Client: How does a binder grip a patch that is crowded with acidic side chains but also has exposed hydrophobic ones? That is the problem at this site on Methyltransferase type 11, and my starting design is a nanobody.

The target sequence, possibly a single domain of the protein, is: MVEIFKTDISTEKEAKKVKRKLENLFPDYKINFDLEDCDNILRLENNYIDISLVISVLTEHKIEWLGD

The starting nanobody is: QVQLQESGGGLVMTGGSLRLSCAVSGRTDDNWNDAWFRQAPGKEREFVSGMKVKYGLTYSADSVKDRFTISRDKTKNTVYLQMNSLKPEDTAVYYCAAGENVPFDYSRRVEAYKYWGQGTQVTVSS

The predicted pose of the binder on its target:
């Protein structure tokens, strides 16, 4: 499954920092940022993704899940 | 140059189904939103359903989300609108639209979309 989030993470430096944090917390997730998208997209891929937990661990950022 | 062409409109009875198609040409990347809008006589054009193409993320107006489904065939560069359980109030000209790098918060707005097809008529009779 793939999940998409709108974020306020707009720099490569901060995106790399957040990516490392998420990789440590969710080692099985494939994690990518798309900073060319005007919504600074965070893309997560895994068999299962805990949306609430992802949002809860990124409290210093504005993160909006774009799923249903 | 981006071009859009709708097809598949017609006359259908209440409760029936139609599938609209929108052939898209002239795009070189996938950083686009594709959407369907509709306009009934005497009304403003309203949002129906949309897709953020790169991620396959779909979103629909509340009035249609249980009955209409947007989809895309990447191979054919074609966007579809599957319309089920049609009602007389769905009678309208349906337009497909495309916008490049559309902010999600603006993705339901007519003004976010630069490219438009000519429209296809859908008429739902009793």
């Amino acid at each position: 499954m793939v999940e998409i989030f709108k974020t306020d993470i707009s720099t490569e430096k901060e995106a790399k920092k957040v990516k490392r944090k998420l990789e440590n917390l969710f080692p099985d997730y494939k994690i990518n940022f798309d900073l060319e998208d005007c919504d600074n997209i965070l893309r997560l891929e895994n068999n299962y993704i805990d949306i609430s937990l992802v949002i809860s661990v990124l409290t210093e950022h504005k993160i909006e899940w774009l799923g249903d | 140059q981006v071009q859009l062409q709708e097809s598949g409109g017609g006359l259908v009875m209440t409760g029936g189904s139609l599938r609209l198609s929108c052939a898209v040409s002239g795009r070189t990347d996938d950083n686009w939103n594709d959407a369907w809008f509709r306009q009934a006589p005497g009304k403003e054009r309203e949002f129906v359903s949309g897709m953020k193409v790169k991620y396959g993320l779909t979103y629909s107006a509340d009035s249609v989300k249980d009955r209409f489904t947007i989809s895309r065939d990447k191979t054919k560069n074609t966007v579809y609108l599957q319309m089920n359980s049609l009602k007389p109030e769905d009678t309208a000209v349906y337009y497909c639209a495309a916008g490049e790098n559309v902010p999600f918060d603006y993705s339901r707005r007519v003004e976010a979309y630069k490219y438009w097809g000519q429209g296809t008529q859908v008429t739902v009779s009793s």

Consultant: It has to offset the cost of stripping water from charged groups while fitting against the nonpolar ones. All structures and outcomes here are computed, with each effect judged from a predicted interface and nothing measured in a lab. Numbering runs sequentially along each chain, without an antibody scheme.

The target presents an acidic loop, E36, D37, C38 and D39, beside strands carrying I4, K6, D34, I41, R43 and E64, with L66 and D68 in a further loop. The nanobody meets these mainly through CDR2 and CDR3. Each variant is compared with the parent, the best design so far.

Client: What does F104L do in the nanobody's CDR3?

Consultant: F104L leaves predicted affinity about the same. F104 hydrogen-bonds to target D39 through its backbone and rests against target L66. Leucine keeps both contacts and also leans on D39. Elsewhere, binder K52 gains a salt bridge to D39 but leaves target I41, and binder D105 is no longer close to the like charge of target E64. The shifts bring no net benefit, so F104 stays.

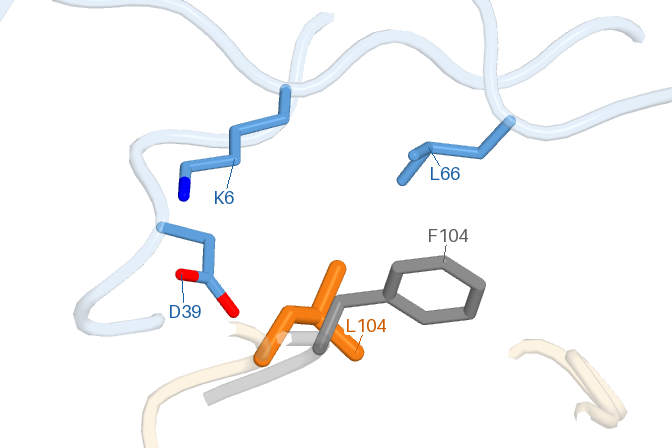
F104L with target K6, D39 and L66, showing the old side chain in gray, the new one in orange and target residues in blue. Throughout, dashed lines are the polar contacts of just the one model drawn; the discussion ignores those that don't recur across predictions.

Client: And K54L, in CDR2?

Consultant: With K54L, the modelled interface deteriorates. The lysine forms a salt bridge with target D34, whereas leucine only grazes that residue. A hydrocarbon side chain offers a carboxylate neither charge nor a hydrogen bond, which probably explains the loss.

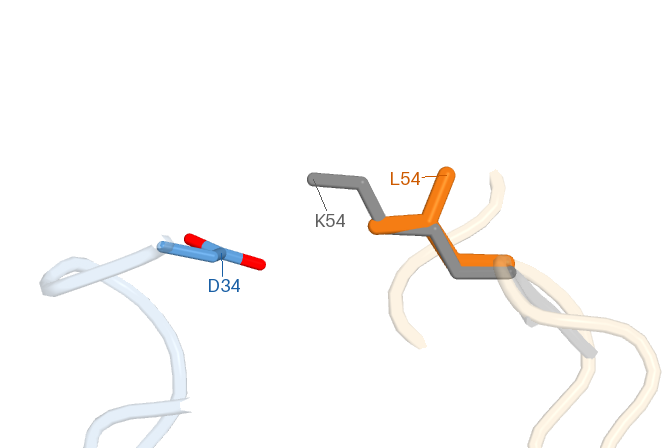
K54L beside target D34.

Client: What about L57V in the same loop?

Consultant: L57V performs much like the parent in silico. Leucine lies against target L66, and valine keeps that contact while adding target I4. Either aliphatic side chain seems to suit this nonpolar spot, and the parent keeps L57.

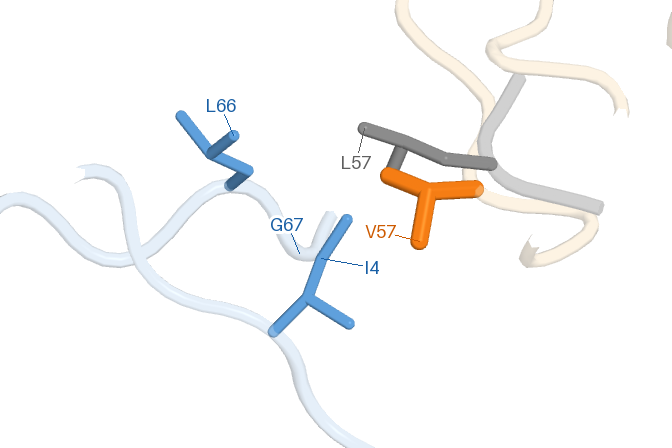
L57V near target I4, L66 and G67.

Client: How does N101D fare in CDR3?

Consultant: The calculation has no clear preference between N101D and the parent. Asparagine hydrogen-bonds to the backbone of target E36 and C38 and nestles against C38. Aspartate retains the C38 contacts, loses the E36 bond and brings a negative charge near target D37. That looks unfavorable, yet no clear penalty appears. N101 stays.

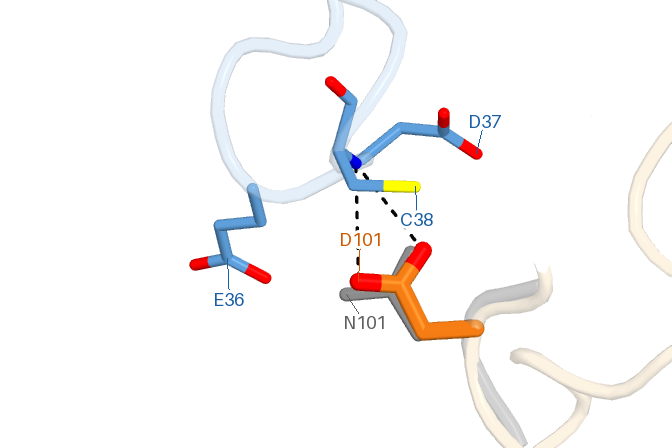
N101D with target E36, D37 and C38.

Client: What happens with Y55N in CDR2?

Consultant: Y55N underperforms in silico. The tyrosine lies across target I4, I41 and R43 and hydrogen-bonds to D34. With asparagine, the prediction settles on no reliable binding arrangement, so its contacts cannot be read. A small polar amide probably cannot replace the broad surface of the ring.

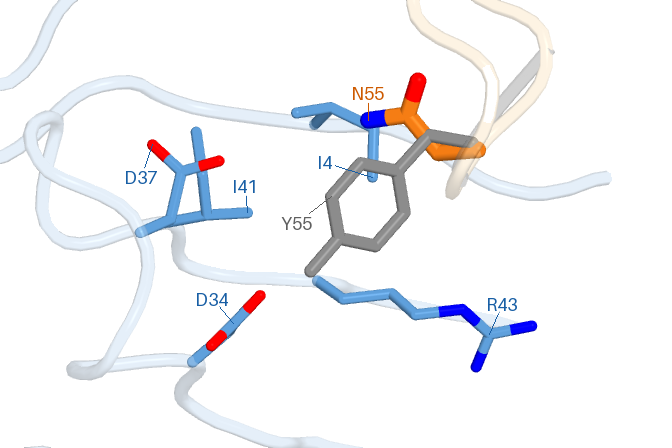
Y55N laid onto the parent's pose, with target I4, D34, D37, I41 and R43.

Client: And Y55V+P103I+F104A+D105Y together?

Consultant: Predicted affinity is far lower for this combination, and the nanobody's placement becomes uncertain. In the parent, Y55 covers the patch around target I41, P103 sits against C38, F104 meets D39 and L66, and D105 forms a salt bridge with K6. Changing them all disturbs both loops at once, so no single mutation can be blamed.

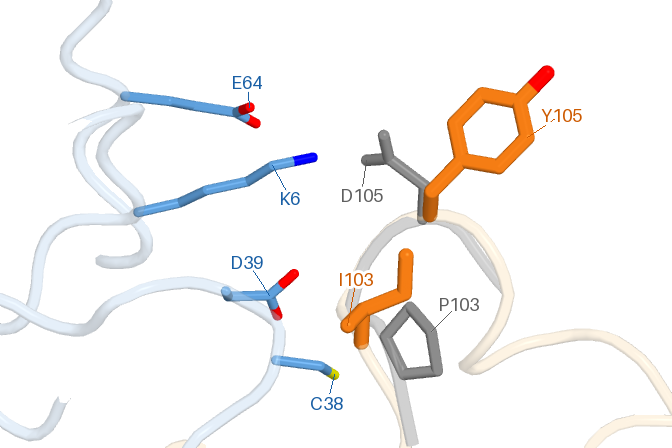
P103I and D105Y laid onto the parent's pose, with target K6, C38, D39 and E64.

Client: What does F104W do?

Consultant: F104W improves the modelled interface and becomes the parent. Tryptophan keeps the backbone hydrogen bond to target D39 and the contact with L66, so a new partner does not explain the gain. Its larger ring may cover the surface around L66 more fully than phenylalanine or leucine does.

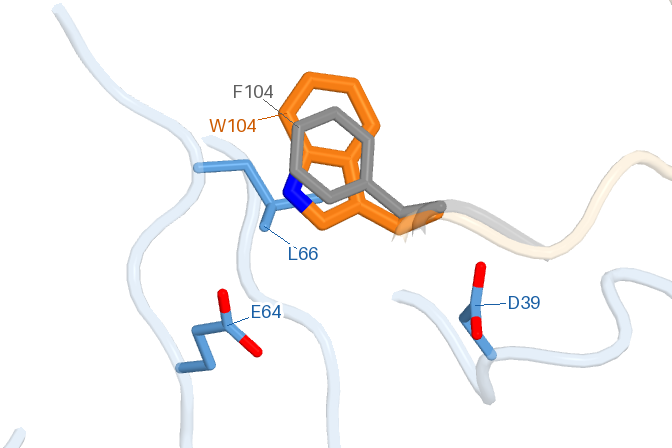
F104W with target D39, E64 and L66.

Client: What about N31R, over in CDR1?

Consultant: N31R outperforms the parent in silico and is carried forward alongside W104. Asparagine only brushes target E36 and D37. Arginine forms salt bridges with D34 and E36 and also lies along E36. Its length and positive charge appear to turn a marginal position into a useful partner for the acidic cluster.

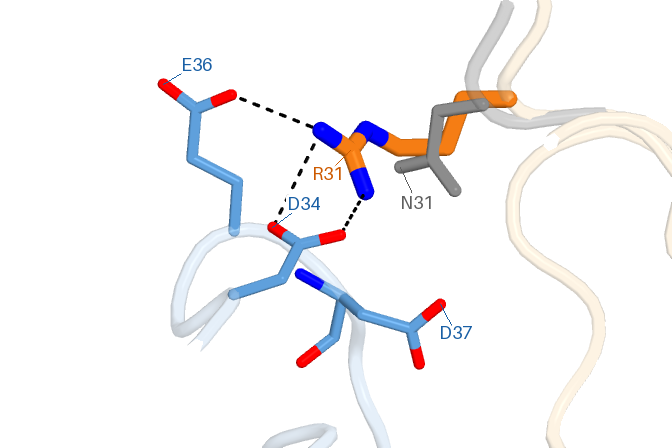
N31R with target D34, E36 and D37.

Client: How does Y55F compare?

Consultant: Predicted affinity is essentially unchanged by Y55F. Phenylalanine lacks the hydroxyl and loses the hydrogen bond to target D34, but it still touches D34 and covers I4, I41 and R43. Taken with Y55N, this suggests that the ring matters more than the hydrogen bond. The parent keeps tyrosine.

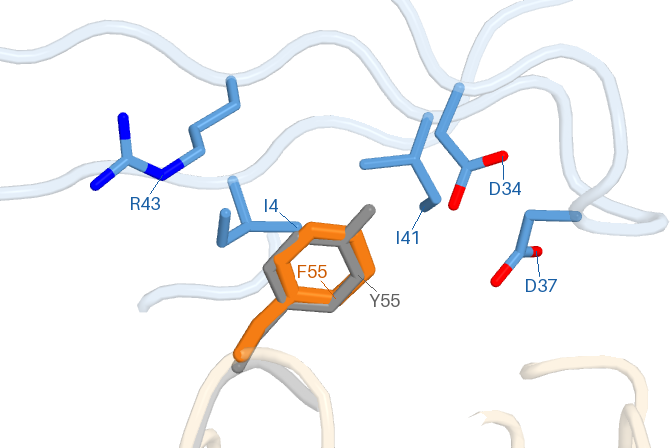
Y55F with target I4, D34, D37, I41 and R43.

Client: And reversing a CDR3 charge with D105K?

Consultant: D105K is disfavored by the calculation. Aspartate pairs with target K6, although it also sits near the acidic E64. Lysine loses that salt bridge and finds no lasting partner, not even E64. Even on an acidic target, this spot seems to be governed by the positive K6.

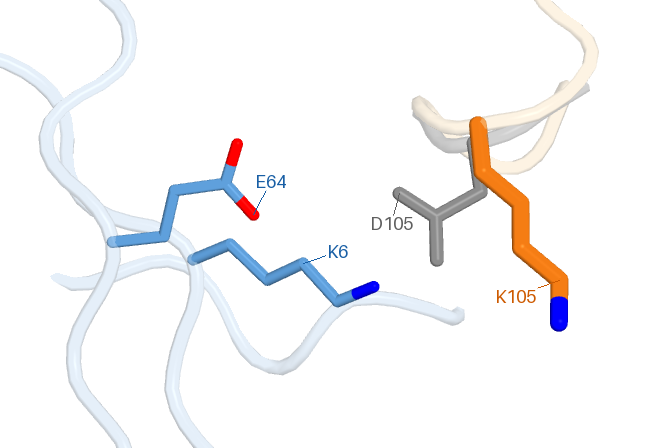
D105K with target K6 and E64.

Client: What comes of K54H+Y55I+T58L+V102L?

Consultant: The modelled interface deteriorates sharply with this set. H54 hydrogen-bonds to target D34 and D37 in place of the lysine's salt bridge, and I55 retains only I41 from the tyrosine's contacts. L58 loses the threonine's faint touch on target D68, while L102, like valine, just skims C38 and D39. Binder K52 also leaves I41, and binder N101 loses its hold on C38. The changes at 54 and 55 are plausible causes, but this variant cannot separate them from the rest.

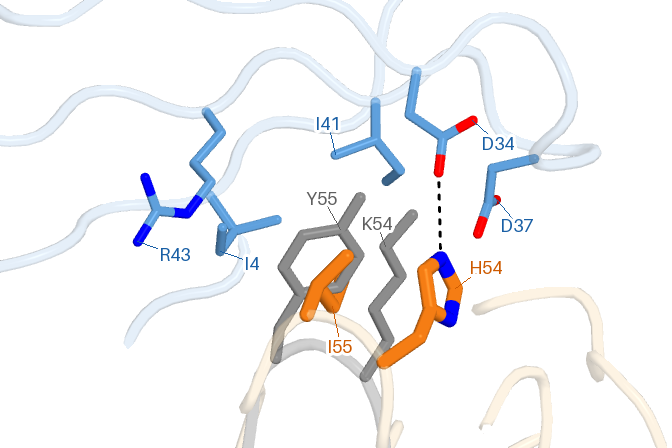
Y55I and K54H with target I4, D34, D37, I41 and R43.

Client: What about G56D in CDR2?

Consultant: G56D makes no clear difference in silico. Neither glycine nor aspartate has a stable contact with the target, so the added charge presumably stays out of the way. The parent is unchanged.

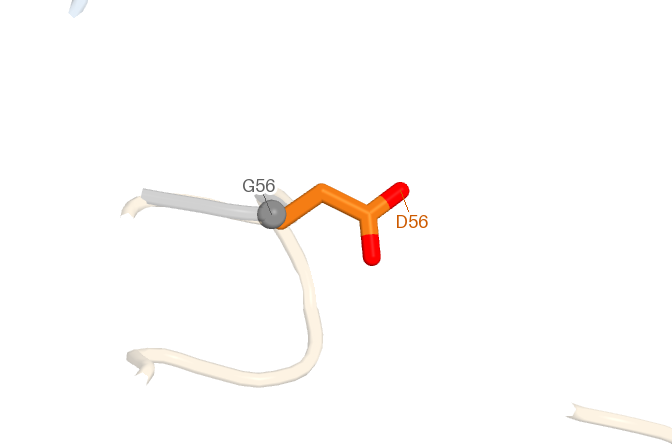
G56D, with no target residue close enough to be drawn.

Client: And N33S in CDR1?

Consultant: Predicted affinity is lower with N33S. Neither asparagine nor serine steadily touches the target, and the only contact change is a new salt bridge from binder K52 to target D39. The contacts do not explain the decline. N33 stays.

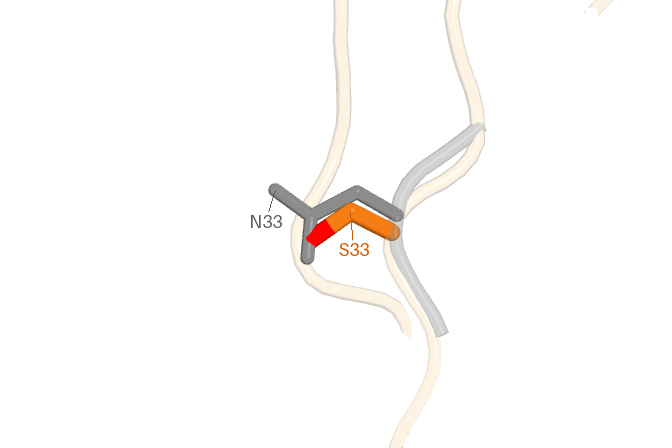
N33S, with no target residue near enough to show.

Client: How does Y55F+G56D+E100R+E111D do?

Consultant: This combination is favored by the calculation and becomes the parent. F55 again covers target I4, D34, I41 and R43 without the tyrosine's hydrogen bond. Binder positions 56, 100 and 111 make no persistent target contact before or after.

Y55F and G56D were each neutral alone, and the CDR3 mutations E100R and E111D are never tested separately. The set makes the nanobody more positive overall, which might suit an acidic target, but the contacts do not explain the gain and no single mutation can take the credit.

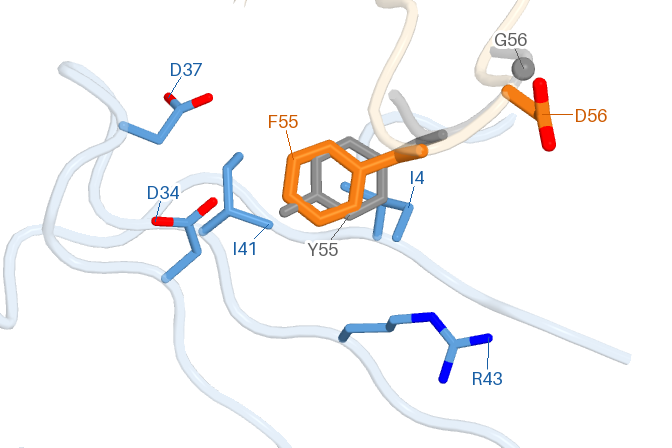
Y55F and G56D with target I4, D34, D37, I41 and R43.

Client: What does T58A do in CDR2?

Consultant: The modelled interface holds level with T58A. Threonine only just reaches target D68, and alanine loses that touch. The contact apparently contributes little, and T58 is retained.

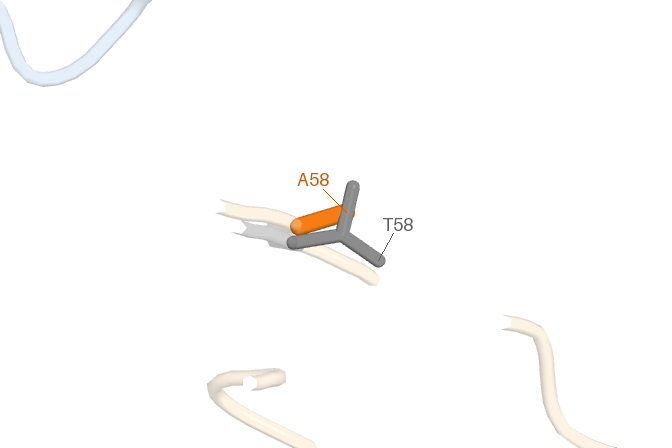
T58A, with no target residue close enough to appear.

Client: And N33S on the current parent?

Consultant: This time N33S leaves predicted affinity about where it was. Again, neither residue holds a contact with the target. The earlier penalty may depend on the surrounding sequence or reflect variation in the prediction. Serine helps in neither setting and is not adopted.

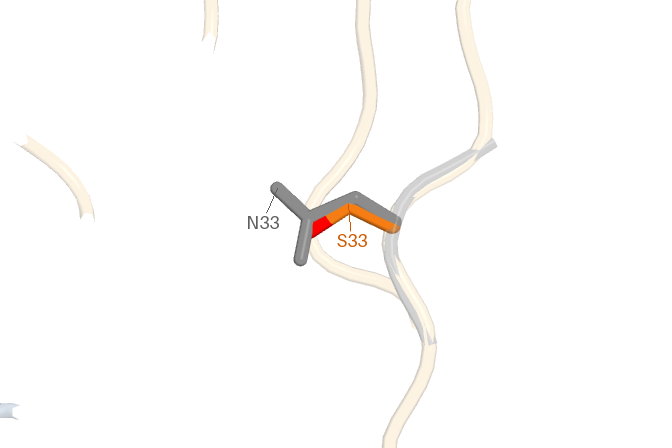
N33S on the current parent, with no target residue within drawing range.

Client: What about F55L?

Consultant: F55L underperforms the parent in silico, so phenylalanine stays. Leucine still meets target I4 and I41 but loses D34 and R43, and binder K52 slips off I41. Being hydrophobic seems insufficient here, since tyrosine and phenylalanine both span a patch that leucine only partly covers.

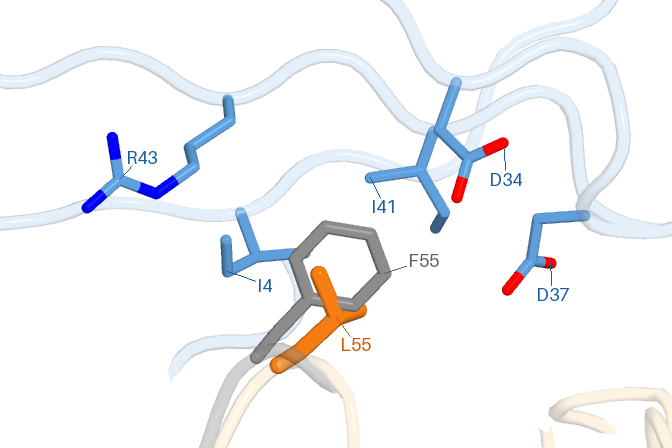
F55L with target I4, D34, D37, I41 and R43.

Client: Which design comes out best overall?

Consultant: The best carries N31R+Y55F+G56D+E100R+F104W+E111D. It far outperforms the starting nanobody in silico, and its interface is predicted with confidence, though whether it really binds is unknown.

Its sequence is: QVQLQESGGGLVMTGGSLRLSCAVSGRTDDRWNDAWFRQAPGKEREFVSGMKVKFDLTYSADSVKDRFTISRDKTKNTVYLQMNSLKPEDTAVYYCAAGRNVPWDYSRRVDAYKYWGQGTQVTVSS

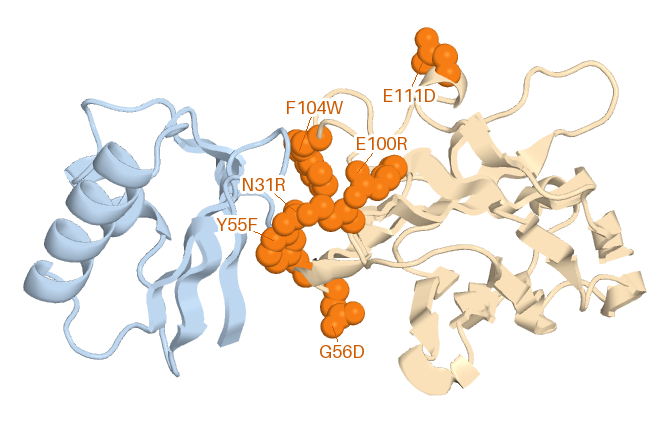
The whole final complex, with the target in pale blue, the binder in pale orange and side chains that differ from the start as orange spheres.

Client: So what does this target want from a binder?

Consultant: The predictions favor positive side chains placed directly against its acids: binder R31 at target D34 and E36, and K54 at D34. Binder K52 pairs with D37 in the same way, although it is never mutated. Opposite target K6, they favor keeping the acidic D105.

They also favor aromatic rings at two places. Binder position 55 takes phenylalanine or tyrosine across target I4, I41 and R43, and position 104 does best with tryptophan against L66 while its backbone bonds to D39. Leucine or valine serves at 57. N101 and P103 line target C38, with aspartate tolerated at 101, and the substitutions tried alone at 56 and 58 matter little.

The changes to avoid, by these predictions, are replacing the ring at 55 with a smaller polar or aliphatic side chain, trading the charge at 54 for a hydrophobic group, reversing the charge at 105, and replacing several contact residues at once.